# Side-chain swaps in a minibinder against an Eggerthellaceae nucleotidyltransferase domain

The target was a nucleotidyltransferase domain-containing protein from Eggerthellaceae. Its binding site spanned helices, strands and loops, and combined acidic side chains with exposed aromatic rings.

Target sequence: MQGNRFQGKGAAMTNADDIGKALAEIAPRYGIAKAFLFGSYARGEQTESSDIDLVIDLERPLGFKRSELYEALESRLGHKVDLVFGAGQLYAPVRERFDVDKVVVYAT

Starting minibinder, 86 residues: MSPEFKKKIKKAFKKFVKLIEKLLKLADKNNKAADDKILKMMRLARRVIYALIDLMNKDDDDYPEKSEKKLEKIEADVKELEELLA

The binder's second helix supplied most of the starting interface. Its Arg43, Arg46 and Arg47 faced target carboxylates, Tyr50 lay against target Arg66, Tyr70 and Phe85, and the end of the helix covered target Phe64. Residues in and around the binder's first loop gathered on target Tyr91.

Nothing was tested at the bench: all structures and all effects on binding were a model's predictions. Each candidate carried one swap in the parent sequence, meaning the best design up to that point.

## Lys32Leu

Lys32Leu, in the binder's first loop, left predicted affinity about the same. The lysine had only grazed target Pro93, and the leucine only grazed target Tyr91, while binder Asn30 lost its backbone hydrogen bond to that tyrosine. The hydrophobic side chain apparently found little to bury itself against, and the swap was not kept.

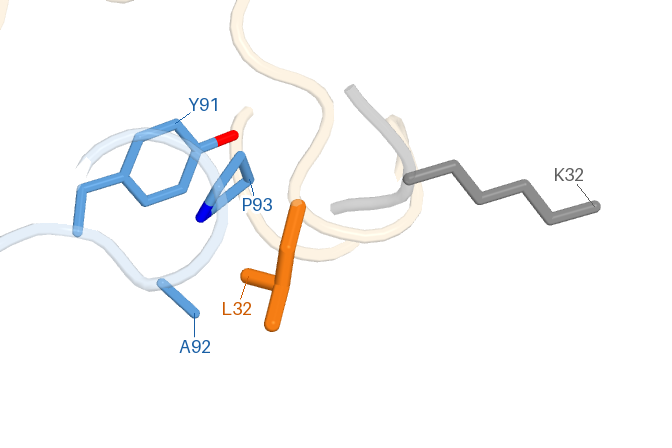
Lys32Leu near target Tyr91, Ala92 and Pro93, with the old binder laid onto the new pose, the old side chain gray, the new one orange and target residues blue. Throughout, dashed lines are the polar contacts of just the one model drawn; the text goes by what most predictions agree on, which may be fewer bonds.

## Arg43Lys

Arg43Lys, in the second helix, gave a better predicted binder and was carried forward. Like the arginine, the lysine formed salt bridges with target Asp51 and Asp53 and rested against target Asp82. Packing against Asp51 was lost, as was that of binder Met42 against target Tyr91. A compact ammonium group may have suited this acidic cluster, but the contacts did not clearly explain the gain.

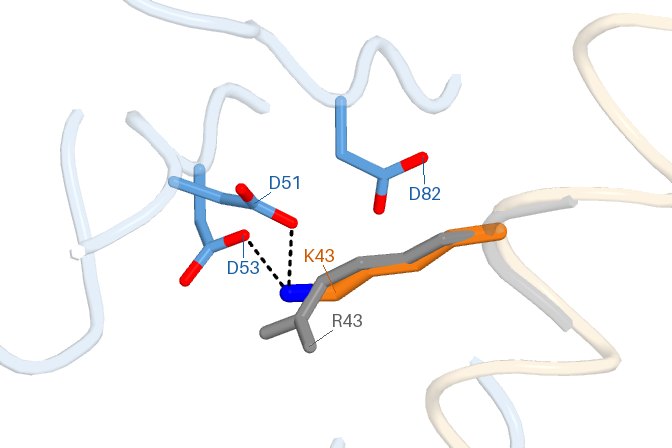
Arg43Lys beside target Asp51, Asp53 and Asp82.

## Arg47Met

Predicted affinity was lower with Arg47Met, one helical turn further along, so the arginine stayed. It had lain against target Tyr70, paired with Glu74 and hydrogen-bonded to the backbone of Val81. Methionine, uncharged and unable to donate such a bond, merely brushed target Lys80. Binder Lys43 also lost its salt bridge to target Asp53, and binder Asp54 its packing against target Phe64. Length alone seemed insufficient here.

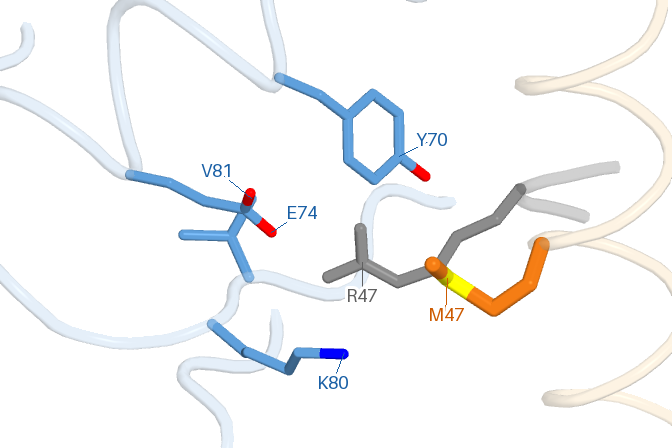
Arg47Met with target Tyr70, Glu74, Lys80 and Val81.

## Tyr50Gln

Tyr50Gln, in the middle of the second helix, made a far poorer predicted binder and was discarded. The tyrosine had nestled among target Arg66, Tyr70 and Phe85, whereas the glutamine candidate could not be placed reliably on the target. A smaller, flexible amide probably could not replace the broad surface of a ring among aromatic neighbours.

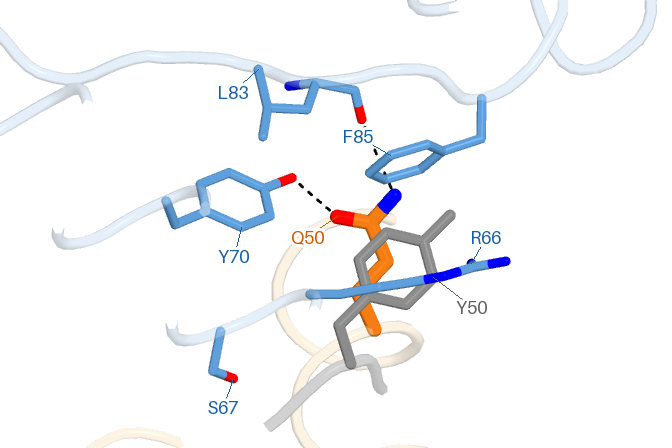
Tyr50Gln among target Arg66, Ser67, Tyr70, Leu83 and Phe85.

## Asn30Phe

With Asn30Phe in the first loop, predicted affinity was much lower, and the parent sequence stood. Asn30 had hydrogen-bonded through its backbone to target Tyr91; with phenylalanine, no dependable complex emerged. Asparagine readily adopts turn geometries that are less favourable for most residues, so the swap may have disturbed the loop presenting that backbone.

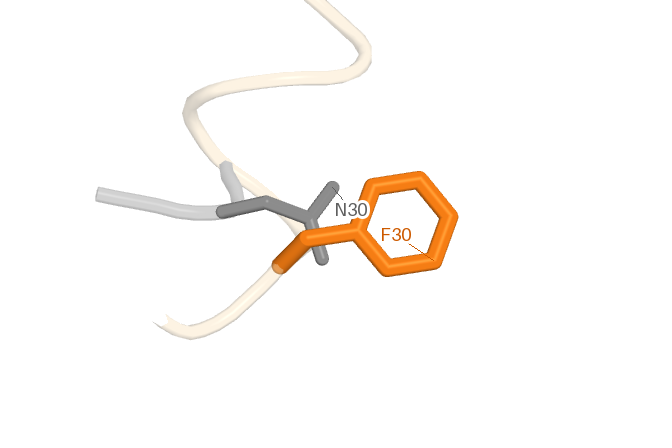
Asn30Phe laid onto the earlier design's pose, with no target residue close enough to draw.

## Ala34Leu

Predicted affinity was higher with Ala34Leu, in the same loop, and the swap entered the parent sequence. Alanine had scarcely reached target Tyr91, Pro93 and Arg97, but leucine settled against Pro93, Val94 and Arg97. Binder Met42 regained its contact with target Tyr91, while binder Leu39 lost one with target Val94. The longer, branched side chain probably covered nonpolar surface that a methyl group had left open.

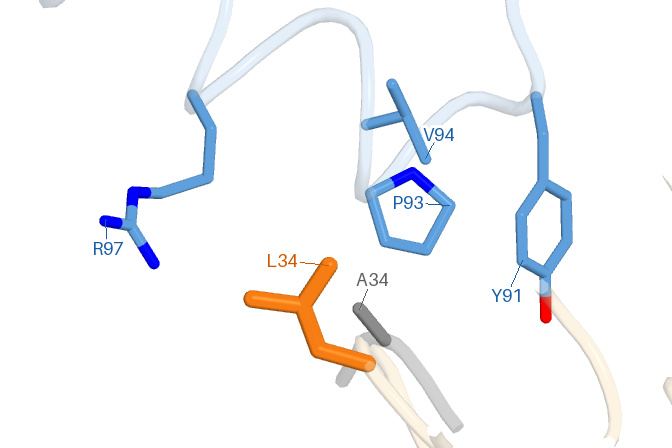
Ala34Leu near target Tyr91, Pro93, Val94 and Arg97.

## Asp54Ser

Asp54Ser, late in the second helix, produced a comparable predicted binder and was not adopted. The aspartate had contacted target Phe64 and Ser67 and hydrogen-bonded to the backbone of Arg66 and Ser67, at the start of a target helix. Serine touched Phe64 and Ser67 only lightly. New contacts may have compensated: binder Tyr50 hydrogen-bonded to target Arg66 and leaned on target Ser67, which also gained a hydrogen bond from binder Lys70.

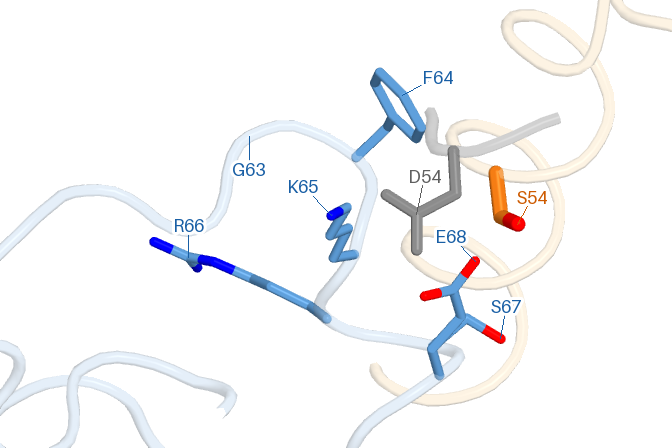
Asp54Ser beside the target segment from Gly63 to Glu68.

## Arg46Asn

The second-helix swap Arg46Asn yielded a much poorer predicted binder and was dropped. Arg46 had formed a salt bridge with target Asp82 and lain against Val84, both in a target strand. The candidate's binding position was too uncertain for its contacts to be read. Asparagine, short and neutral, presumably lacked both the reach and the charge for that strand.

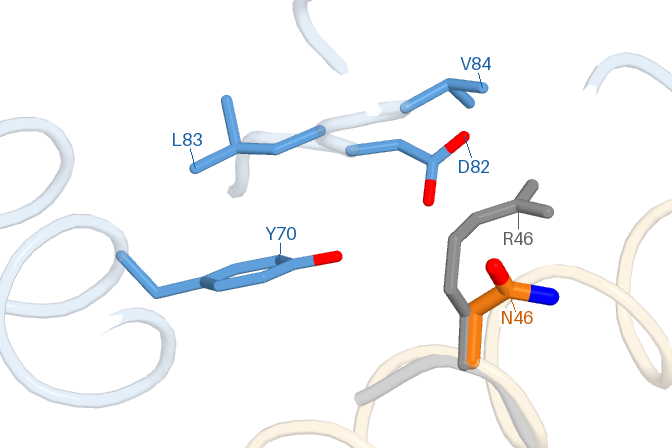
Arg46Asn laid onto the earlier design's pose, with target Tyr70, Asp82, Leu83 and Val84.

## Arg47Lys

Predicted affinity was lower for Arg47Lys, and the second helix kept its arginine. Lysine preserved the packing against target Tyr70 and the salt bridge to Glu74, but not the hydrogen bond to the backbone of target Val81. Together with the methionine result, this suggested that charge was only part of the requirement, and that the longer, forked guanidinium group could engage partners that lysine could not.

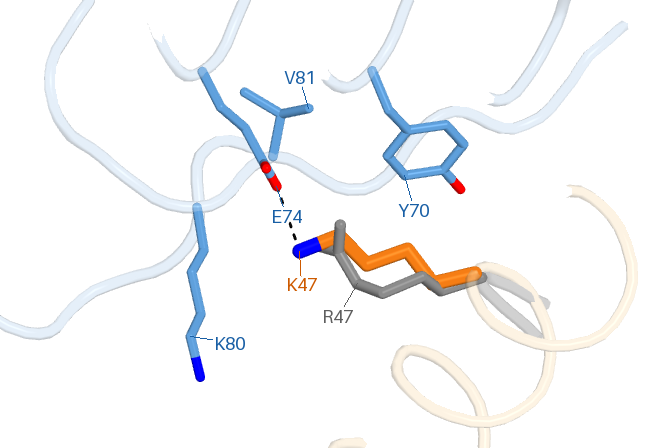
Arg47Lys with target Tyr70, Glu74, Lys80 and Val81.

## Leu34Lys

Leu34Lys, in the first loop, gave a poorer predicted binder, so leucine was retained. Its close fit against target Pro93, Val94 and Arg97 dwindled to a glancing contact between the lysine and Arg97. A positive charge was probably ill suited to a nonpolar patch bordered by arginine, consistent with leucine's earlier advantage over alanine being hydrophobic.

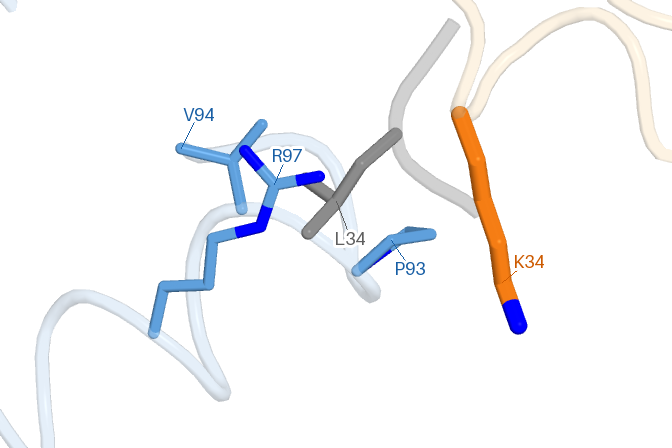
Leu34Lys near target Pro93, Val94 and Arg97.

## Lys43Arg

Lys43Arg, which restored the starting residue in the second helix, left predicted affinity essentially unchanged, and lysine remained. Lysine had bridged to target Asp51 and Asp53; arginine bridged only to Asp53, while resting against Asp51 and Asp82. Lysine's earlier advantage did not reappear in this background, which now included Leu34, so the preference between these basic residues may have depended on context.

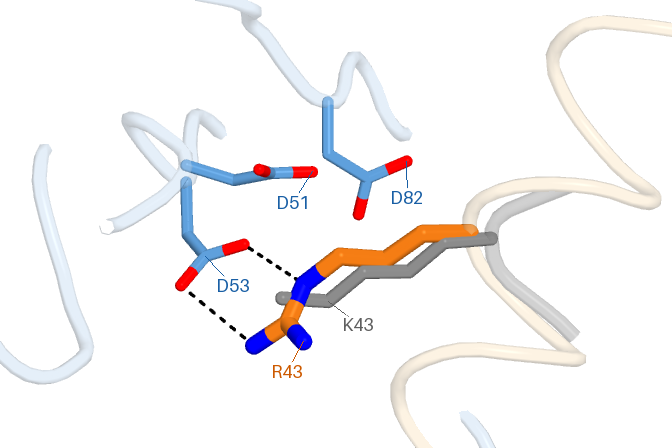
Lys43Arg beside target Asp51, Asp53 and Asp82.

## Asp54Gln

Predicted affinity was far lower with Asp54Gln, and this second-helix swap was rejected. Aspartate had fitted closely against target Phe64 and the backbone of Arg66 and Ser67, whereas glutamine gave no trustworthy bound arrangement. Because neutral serine had been tolerated, loss of charge alone was an unlikely cause. More plausibly, glutamine was too long for the space at the start of the target helix.

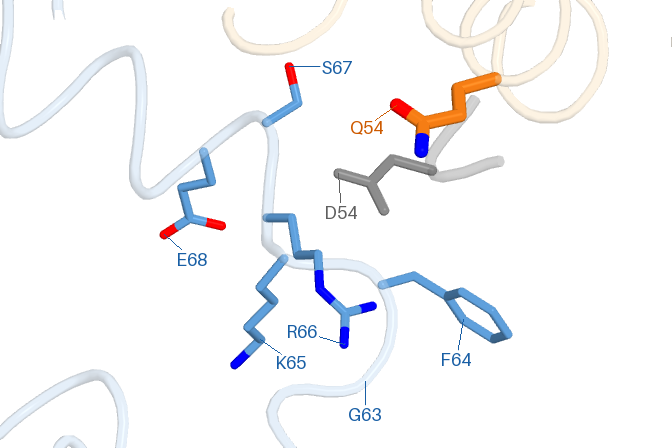
Asp54Gln laid onto the earlier design's pose, beside target Gly63 to Glu68.

## Ala51Tyr

Ala51Tyr, in the second helix, produced a better predicted binder, which became the parent sequence. Alanine had hardly touched target Ser67, while tyrosine lay against both Ser67 and Tyr70. Binder Tyr50 and Asp54 gained hydrogen bonds to target Arg66 and Ser67, respectively. Meanwhile, binder Lys43 exchanged its salt bridge to target Asp51 for simple packing, and binder Arg47 lost its bond to the backbone of target Val81. The added aromatic surface and nearby hydrogen bonds apparently outweighed those losses.

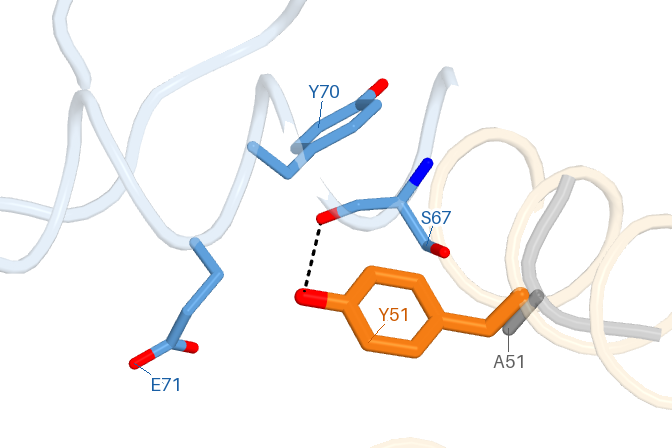
Ala51Tyr with target Ser67, Tyr70 and Glu71.

## Lys70Arg

With Lys70Arg, in the binder's third helix, predicted affinity was higher, and the swap was kept. Although Lys70 had paired with target Glu71 in the starting design, it now only skimmed target Ser67. Arginine formed a salt bridge with Glu71, and binder Lys73 lost its own bridge to that glutamate. Binder Lys43's packing against target Asp51 and binder Tyr50's hydrogen bond to target Arg66 also disappeared. Arginine's reach may have allowed a more favourable ion pair.

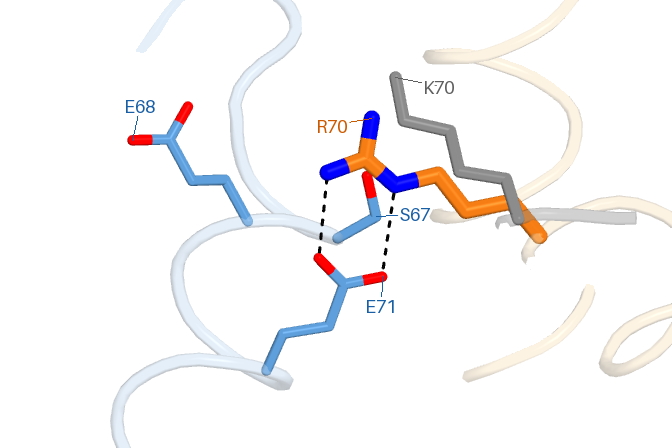
Lys70Arg opposite target Ser67, Glu68 and Glu71.

## Lys43Tyr

The Lys43Tyr candidate was a poorer predicted binder and was set aside. From the second helix, tyrosine still contacted target Asp82, but it could not replace the lysine's salt bridges to Asp51 and Asp53. A new hydrogen bond between binder Tyr51 and target Glu71 evidently did not make up the difference. The acidic cluster appeared to prefer a positive charge to an aromatic ring.

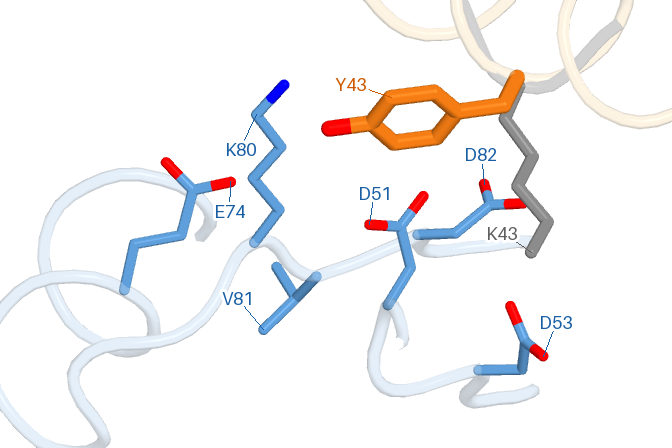
Lys43Tyr with target residues including Asp51, Asp53, Lys80 and Asp82.

## Lys32Gly

Lys32Gly made little difference to predicted affinity and was not carried forward. The loop lysine had no persistent contact with the target, and glycine only came within grazing distance of target Tyr91 and Pro93. As with leucine, the result suggested that this side chain contributed little to the interface.

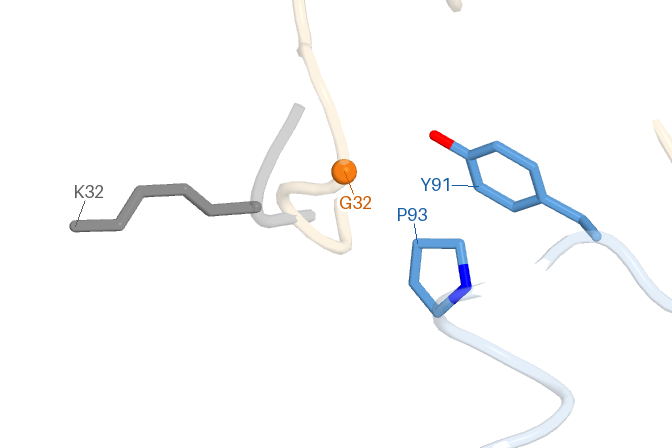
Lys32Gly near target Tyr91 and Pro93.

## Tyr50Phe

Tyr50Phe gave about as good a predicted binder as the parent sequence, which kept its second-helix tyrosine. Phenylalanine sat against the same target residues, Arg66, Tyr70 and Phe85. Set beside the large predicted loss with glutamine, this implied that the ring mattered and the hydroxyl was dispensable.

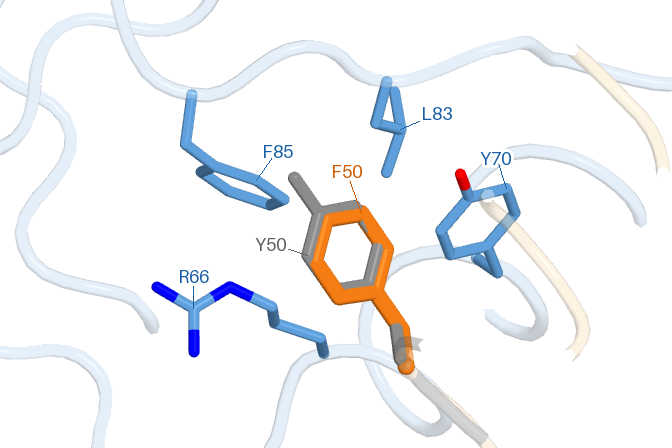
Tyr50Phe among target Arg66, Tyr70, Leu83 and Phe85.

## Ala34Leu/Arg43Lys/Ala51Tyr/Lys70Arg

The best design carried Ala34Leu/Arg43Lys/Ala51Tyr/Lys70Arg. It was a far better predicted binder than the starting sequence, and its interface was modelled with confidence.

Final sequence: MSPEFKKKIKKAFKKFVKLIEKLLKLADKNNKALDDKILKMMKLARRVIYYLIDLMNKDDDDYPEKSEKRLEKIEADVKELEELLA

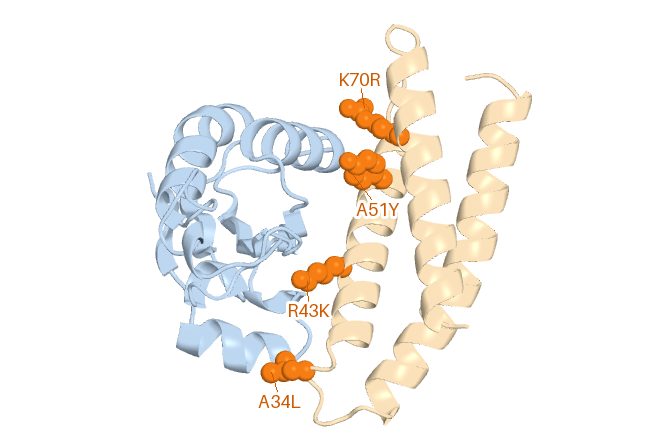
The whole final complex, with the target pale blue, the binder pale orange and the side chains that differ from the start as orange spheres.

## What the predictions favoured

The predictions favoured a second helix that matched charge to the target's acidic residues and rings to its aromatic ones. The binder's basic positions were best served by lysine or arginine at 43, facing target Asp51 and Asp53, and by arginine at 46 and 47, facing target Asp82 and Glu74. On the third helix, arginine at 70 suited target Glu71. Around target Tyr70, the preference was for tyrosine or phenylalanine at binder position 50 and tyrosine at 51. Binder position 54 called for a short polar residue, aspartate or serine. In the first loop, the predictions favoured keeping Asn30 and placing leucine at 34 against target Pro93 and Val94, while position 32 was permissive.

The binder changes to avoid, by the same predictions, were removing the positive charge at 43, 46 or 47, substituting even lysine at 47, losing the ring at 50, lengthening 54 to glutamine, and introducing phenylalanine at 30 or lysine at 34.